Mutating a minibinder against a Marinobacter protein-tyrosine-phosphatase

Target, a protein-tyrosine-phosphatase from Marinobacter: MFREFIQNNYGSRKGLLYYQFDGLLQKLGLYRQRLPSDIGRVVFVCHGNICRSALAEAIFKQHCDLDATSLGLDTTSGKPANPRLMKVAKKKANIDLSAHRTTSLKDYECRPTDLFVCMEIRHIRKLRKLGYTNPCVLLGSFGDSRLWRINDPYSANDLFMERTVDNIIYHSTKLAENFKR

Starting binder: MNPIEDMIREYLASGGSEKDIADLIKFMKKLEDGEVSFKDLQKNGLKSDDPLIRKMAKLFKTHPAFRKVADFLNA

Here is the predicted structure of the unmutated complex.
Amino acid sequence: MFREFIQNNYGSRKGLLYYQFDGLLQKLGLYRQRLPSDIGRVVFVCHGNICRSALAEAIFKQHCDLDATSLGLDTTSGKPANPRLMKVAKKKANIDLSAHRTTSLKDYECRPTDLFVCMEIRHIRKLRKLGYTNPCVLLGSFGDSRLWRINDPYSANDLFMERTVDNIIYHSTKLAENFKR
Amino acid sequence: MNPIEDMIREYLASGGSEKDIADLIKFMKKLEDGEVSFKDLQKNGLKSDDPLIRKMAKLFKTHPAFRKVADFLNA
């Protein structure tokens, strides 16, 4: 019962812990962000580029003509999107991710006007440690949300995968509204 | 339920220092970034060359507020 609640809402026990940790950082003002005025491309970032950033890129491109791509912080290039995620995305939003291929940091060519759109504060820390100085924002901050982190659905149950797809559709759409015109 | 905020509140109420909370935040970043593991903290942390790791190992082993979170993570 309590274990299922955690799995359904946070993906895992570690997911709950780190979701609350990101919330603490936000509450203490230790991570602040501002959407910059000069953005040439949006770069969606997650761990593997097979779930969260793959879907966010596809949804954003549906709603905005601004250039967009995605990458994974710990992946190799050329892998397909996660099959479970692909099925849910097709069912919920008629999104076909069959053409998606992962991009590693090794194969990513950073542009001065790139905006990184991350899922977790940890992704921002990793980019900073690697020397990237481009602006970073959290996808979950666009639209109505008290806590901005979007946990990894890769190893989570089907209900959490579905909720994560819903959240990414919502927040990616809200992000895109900042660039419509 | 917010186990981190509950731990912090209970620790401070017991007379714990805010510096230890700042150190907890530093430790949590290291844990999430894969620079340490909670299993290794529990096995070897008291003998670590890093004074932050030694402090966290002691707190997670001995302080009631920290032990509740350790038990949660070990379940």

All structures and binding outcomes here are predictions, with no experimental measurements behind them.

Trial 1. What E to H at position 32 and D to E at position 33 did, basically, was reduce predicted binding sharply. In the binder's second helix, E32 had formed salt bridges with target R122, R125 and R149, and D33 with R125 and K129. The double mutant had no reliable placement on the target, so the blame could not be divided.

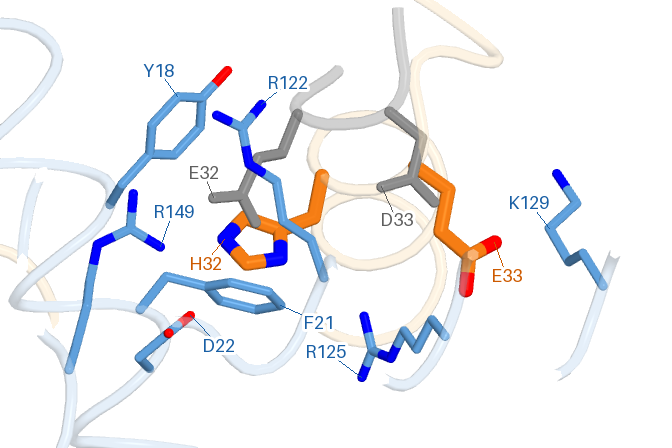
E to H at 32 and D to E at 33 near target R122, R125, K129 and R149, with old side chains gray, new ones orange and target residues blue. Dashes in these pictures mark polar contacts in a single prediction; the description keeps to bonds found in a majority of the models.

Trial 2. Against the target, the form with E to Q at position 32 performed better in the model than the starting design, and became the running best. For all its salt bridges, the glutamate had sat close to the target's acidic D22 and E120. Glutamine hydrogen-bonded to D22 and R125 and lay against Y18 and F21. A neutral amide can both donate and accept hydrogen bonds, which probably suited these mixed charges.

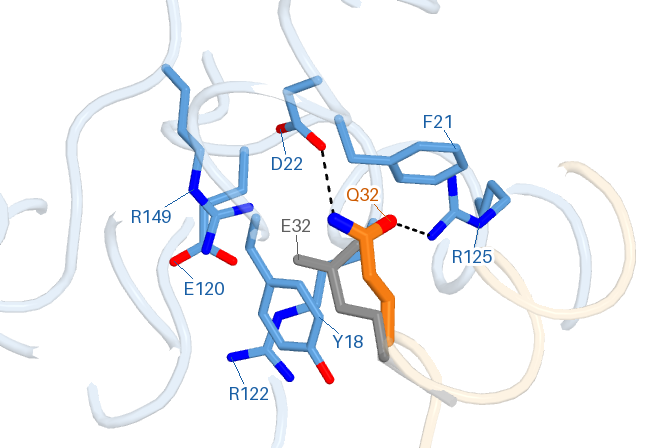
E to Q at 32, with target Y18, F21, D22, E120 and R125.

Trial 3. Grafting K to Q at position 29 onto the running best left its predicted grip about unchanged, and the lysine stayed. In the second helix, K29 had rested on target F21 and R125. Glutamine kept both, reached L25 and hydrogen-bonded to Y31 and R125, but the extra contacts brought no evident benefit.

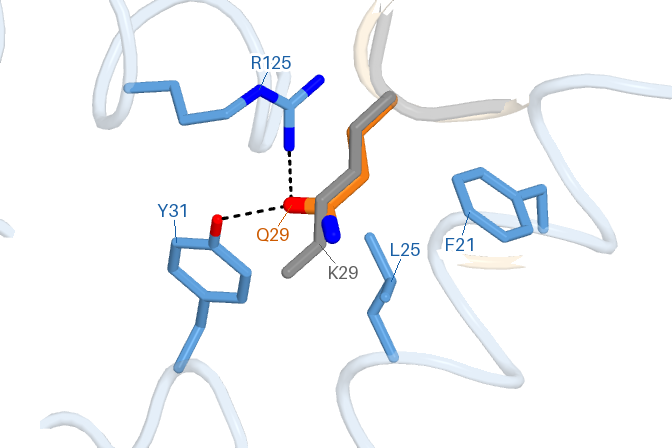
K to Q at 29, with target F21, L25, Y31 and R125.

Trial 4. With M to F at position 28 and Q to E at position 32, binding dropped, per the model, and neither was kept. Binder M28 had spanned target L17 and F21, whereas the stiffer phenylalanine reached only F21. Glutamate regained its salt bridges, along with its acidic neighbors D22 and E120. Given trial 2, that reversal could have explained the drop, leaving the ring's own effect uncertain.

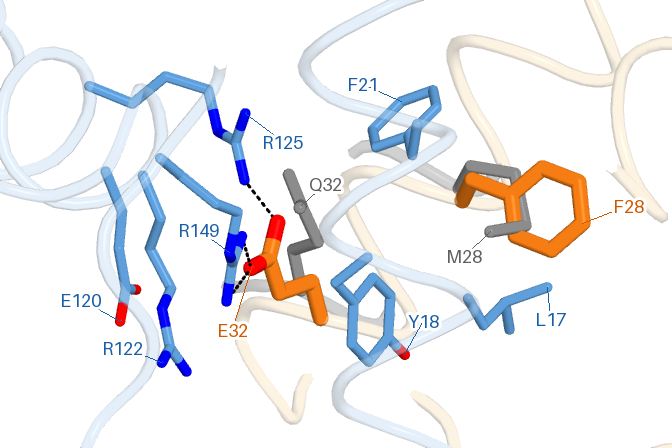
M to F at 28 and Q to E at 32, with target L17, F21, E120 and R122.

Trial 5. Predicted affinity after I to F at position 4 stood about level with that of the running best, which was retained. In the first helix, isoleucine had touched target L17 and Q20, and the ring added F21 and L24. However, binder I25, M28 and L31 lost their respective contacts with L24, L17 and Y18, so gains and losses may have cancelled.

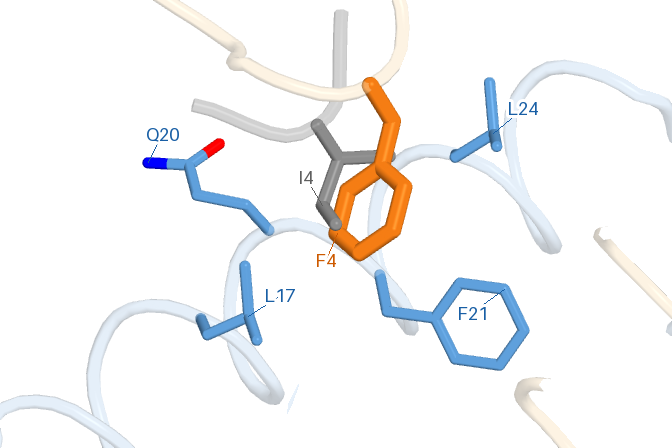
I to F at 4, with target L17, Q20, F21 and L24.

Trial 6. Together, D to Y at position 33 and L to I at position 73 cut predicted binding drastically, and both were discarded. Binder D33 had paired with target R125 and K129, while L73, in the fifth helix, had leaned on L17. Tyrosine removed the negative charge and isoleucine changed the hydrophobic shape. Either might have hurt, but the model gave no trustworthy complex to inspect.

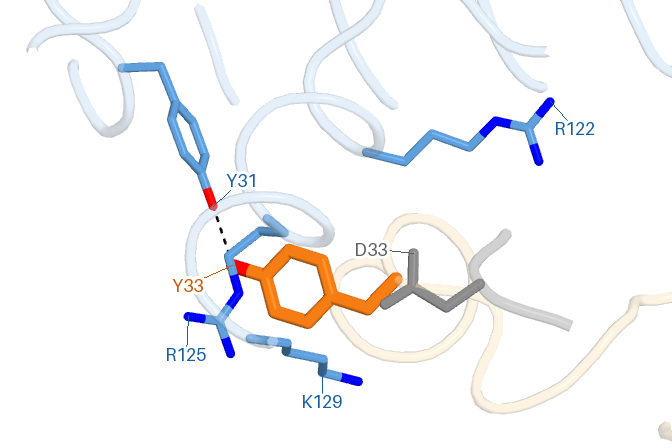
D to Y at 33, with target R122, R125 and K129.

Trial 7. The form with M to F at position 1 and K to T at position 29 was predicted to outperform the running best, and replaced it. At the binder's N-terminus, methionine had made a backbone hydrogen bond to target Q20; phenylalanine instead settled against target F2 and L16. Threonine gave up the lysine's contact with F21 but stayed against R125. The gain could have come from new hydrophobic packing, from removing a positive charge beside an arginine, or from both.

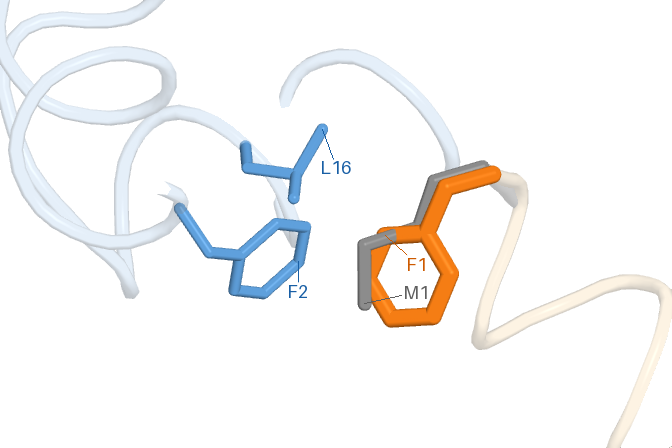
M to F at 1, with target F2 and L16.

Trial 8. Adding S to E at position 37 left the modelled grip much as it was, and the mutation was set aside. Neither side chain made lasting contact with the target from this binder loop, so the new charge apparently had no partner.

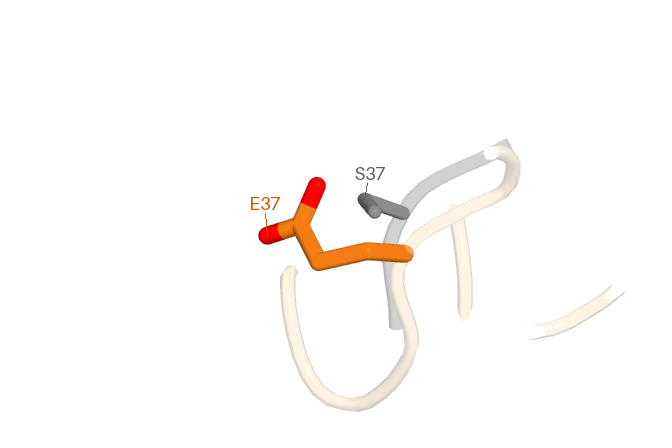
S to E at 37, with no target residue close enough to draw.

Trial 9. With D to R at position 33 and F to G at position 72, predicted binding fell steeply, and the running best stood. Arginine put a positive charge where binder D33 had paired with target R125 and K129. Glycine removed a fifth-helix ring that had packed against target I6, R13 and L16. Both were plausible causes, and no dependable bound structure emerged.

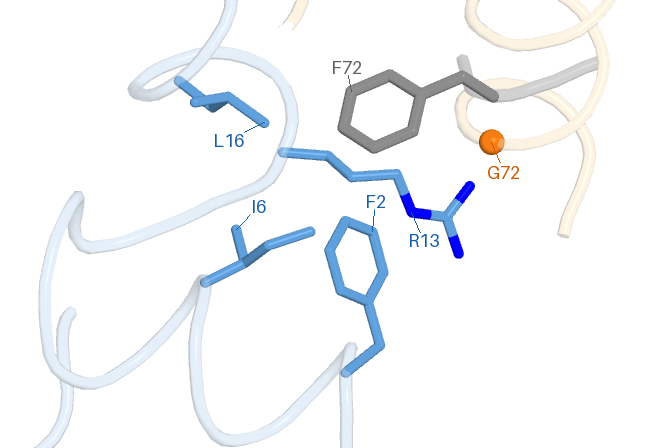
F to G at 72, with target F2, I6, R13 and L16.

Trial 10. After E to I at position 5 and L to V at position 31, computed affinity stood roughly level with that of the running best, and neither was adopted. Binder position 5 traded a salt bridge with target K27 for a glancing touch on L24. Valine, in the second helix, packed against target Y18, which leucine had only grazed. Either both changes mattered little or they offset each other.

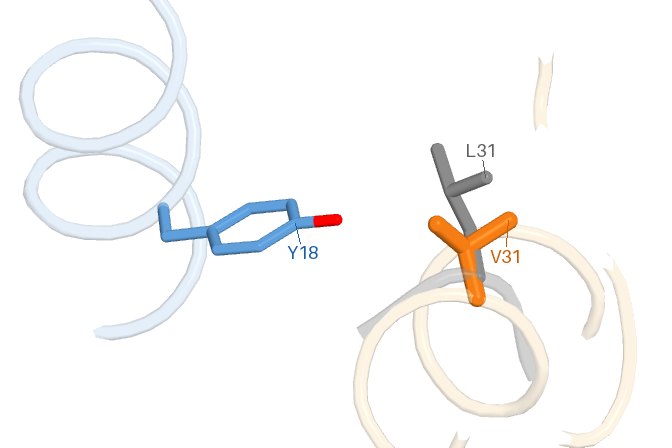
L to V at 31, with target Y18.

Trial 11. What F to L at position 1 and P to S at position 3 did was greatly reduce predicted binding, so both were rejected. Leucine still met target F2 and L16. Proline, in the first helix, had brushed target L17 and Q20, and serine brushed only Q20. Binder N2 also lost its hydrogen bond and packing with Q20. The N-terminus may have loosened, though these modest changes did not fully explain so large a fall.

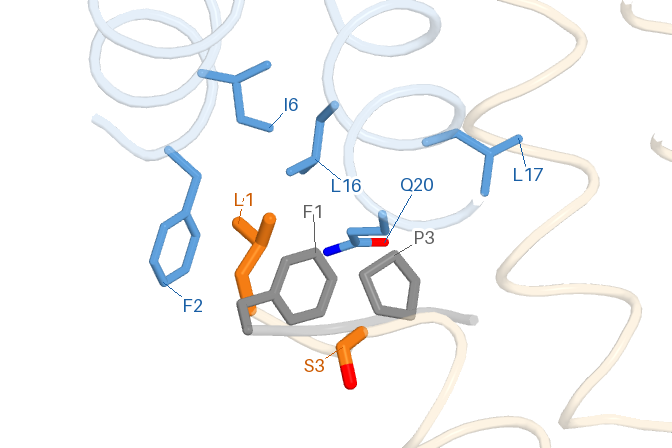
F to L at 1 and P to S at 3, with target F2, L16, L17 and Q20.

Trial 12. The form with P to L at position 3 performed better in the prediction than the running best, and took its place. Where proline had skimmed target L17 and Q20, leucine made a backbone hydrogen bond to Q20. Binder N2 lost its own hydrogen bond to Q20, while I8 regained contact with target L24. Replacing proline frees a backbone NH and eases a conformational restraint, which may have helped the helix settle. Serine would have done that too, so leucine's side chain may also have mattered, or the mutation at position 1 masked the benefit in trial 11.

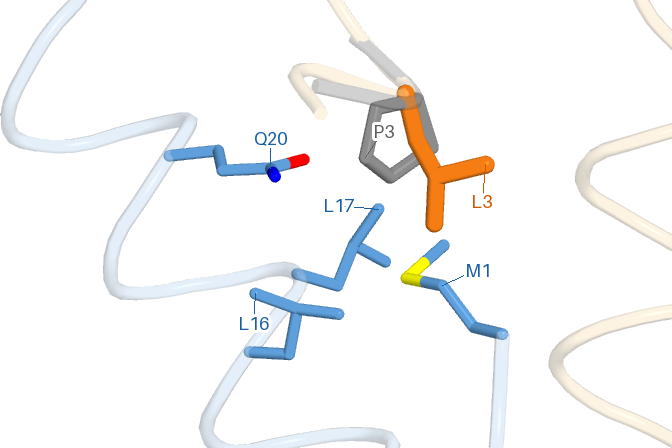
P to L at 3, with target L16, L17 and Q20.

Trial 13. Grafting N to Q at position 2 and Q to F at position 32 onto the running best loosened its predicted grip, and neither was carried forward. Binder N2 had packed against target Q20, which the longer glutamine scarcely reached. Phenylalanine contacted target L17, Y18 and F21 and made a backbone hydrogen bond to R122, but lost the bonds to D22 and R125. That polar loss was a likely contributor, though the pair could not isolate it.

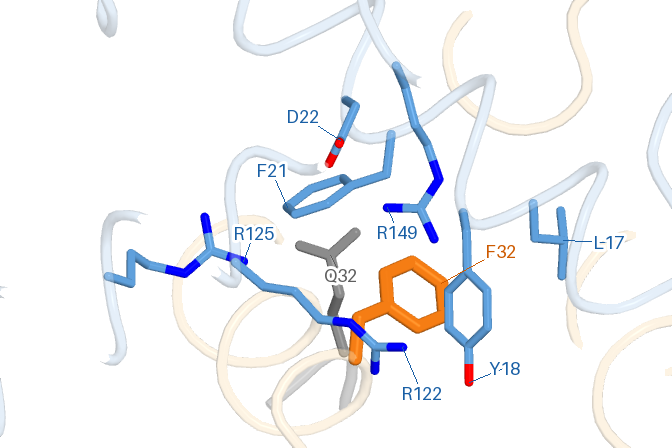
Q to F at 32, with target L17, Y18, F21, D22 and R125.

Trial 14. With Q to L at position 32 alone, binding declined, per the model, and glutamine stayed. Leucine preserved the packing on target Y18 and F21 and made a backbone hydrogen bond to R122, but its side chain offered nothing to D22 or R125. Hydrophobic contact alone was apparently not enough here.

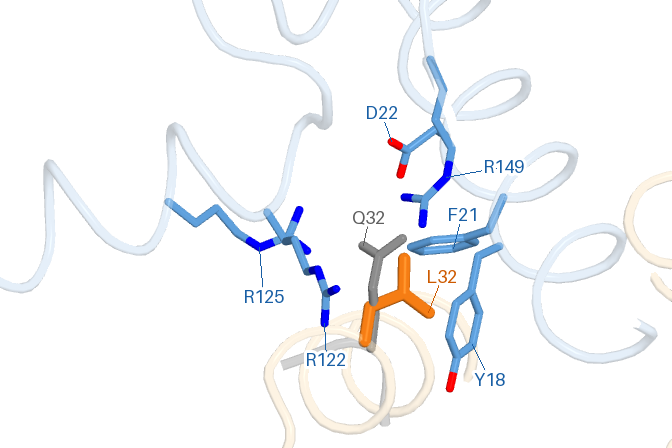
Q to L at 32, with target Y18, F21, D22 and R125.

Trial 15. Predicted affinity after I to G at position 4 stood far below that of the running best, which was kept. Isoleucine had packed against target L17, Q20 and F21; glycine hardly reached Q20, and binder I8 and I25 both lost L24. Glycine probably left a gap in the hydrophobic interface and may also have destabilized the helix.

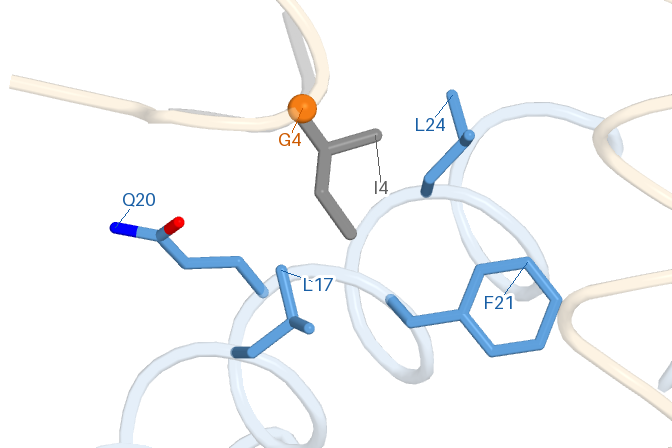
I to G at 4, with target L17, Q20, F21 and L24.

The overall best came from trial 12 and carried F1, L3, T29 and Q32. It had a confidently modelled interface and was predicted to bind far better than the start.

Final binder: FNLIEDMIREYLASGGSEKDIADLIKFMTKLQDGEVSFKDLQKNGLKSDDPLIRKMAKLFKTHPAFRKVADFLNA

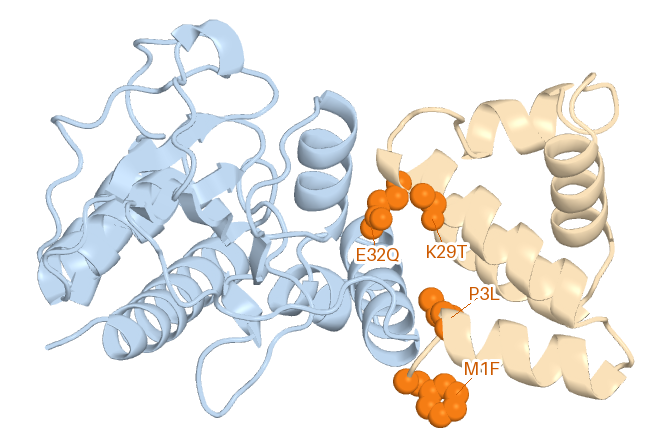
The final complex, with the target pale blue, the binder pale orange and side chains that differ from the start as orange spheres.

Overall, the predictions favored hydrophobic cover for target L17, Y18, F21 and L24, supplied by binder I4, I8, I25, M28, L31 and L73, with F72 against target I6, R13 and L16. Position 4 needed bulk: isoleucine and phenylalanine served about equally, while glycine was very costly. At position 32 they favored glutamine, able to hydrogen-bond to both target D22 and R125, over an acid or a purely hydrophobic side chain.

Near target Q20, they preferred leucine to proline at binder position 3. Binder F1 and T29 earned credit only as a pair, and in the final model F1 made a backbone hydrogen bond to Q20 in place of its earlier packing. The predictions also argued for keeping binder D33, facing target R125 and K129, along with F72 and L73, although these were only ever changed in double mutants. Extra contacts alone, or added charge away from the interface, brought no predicted gain.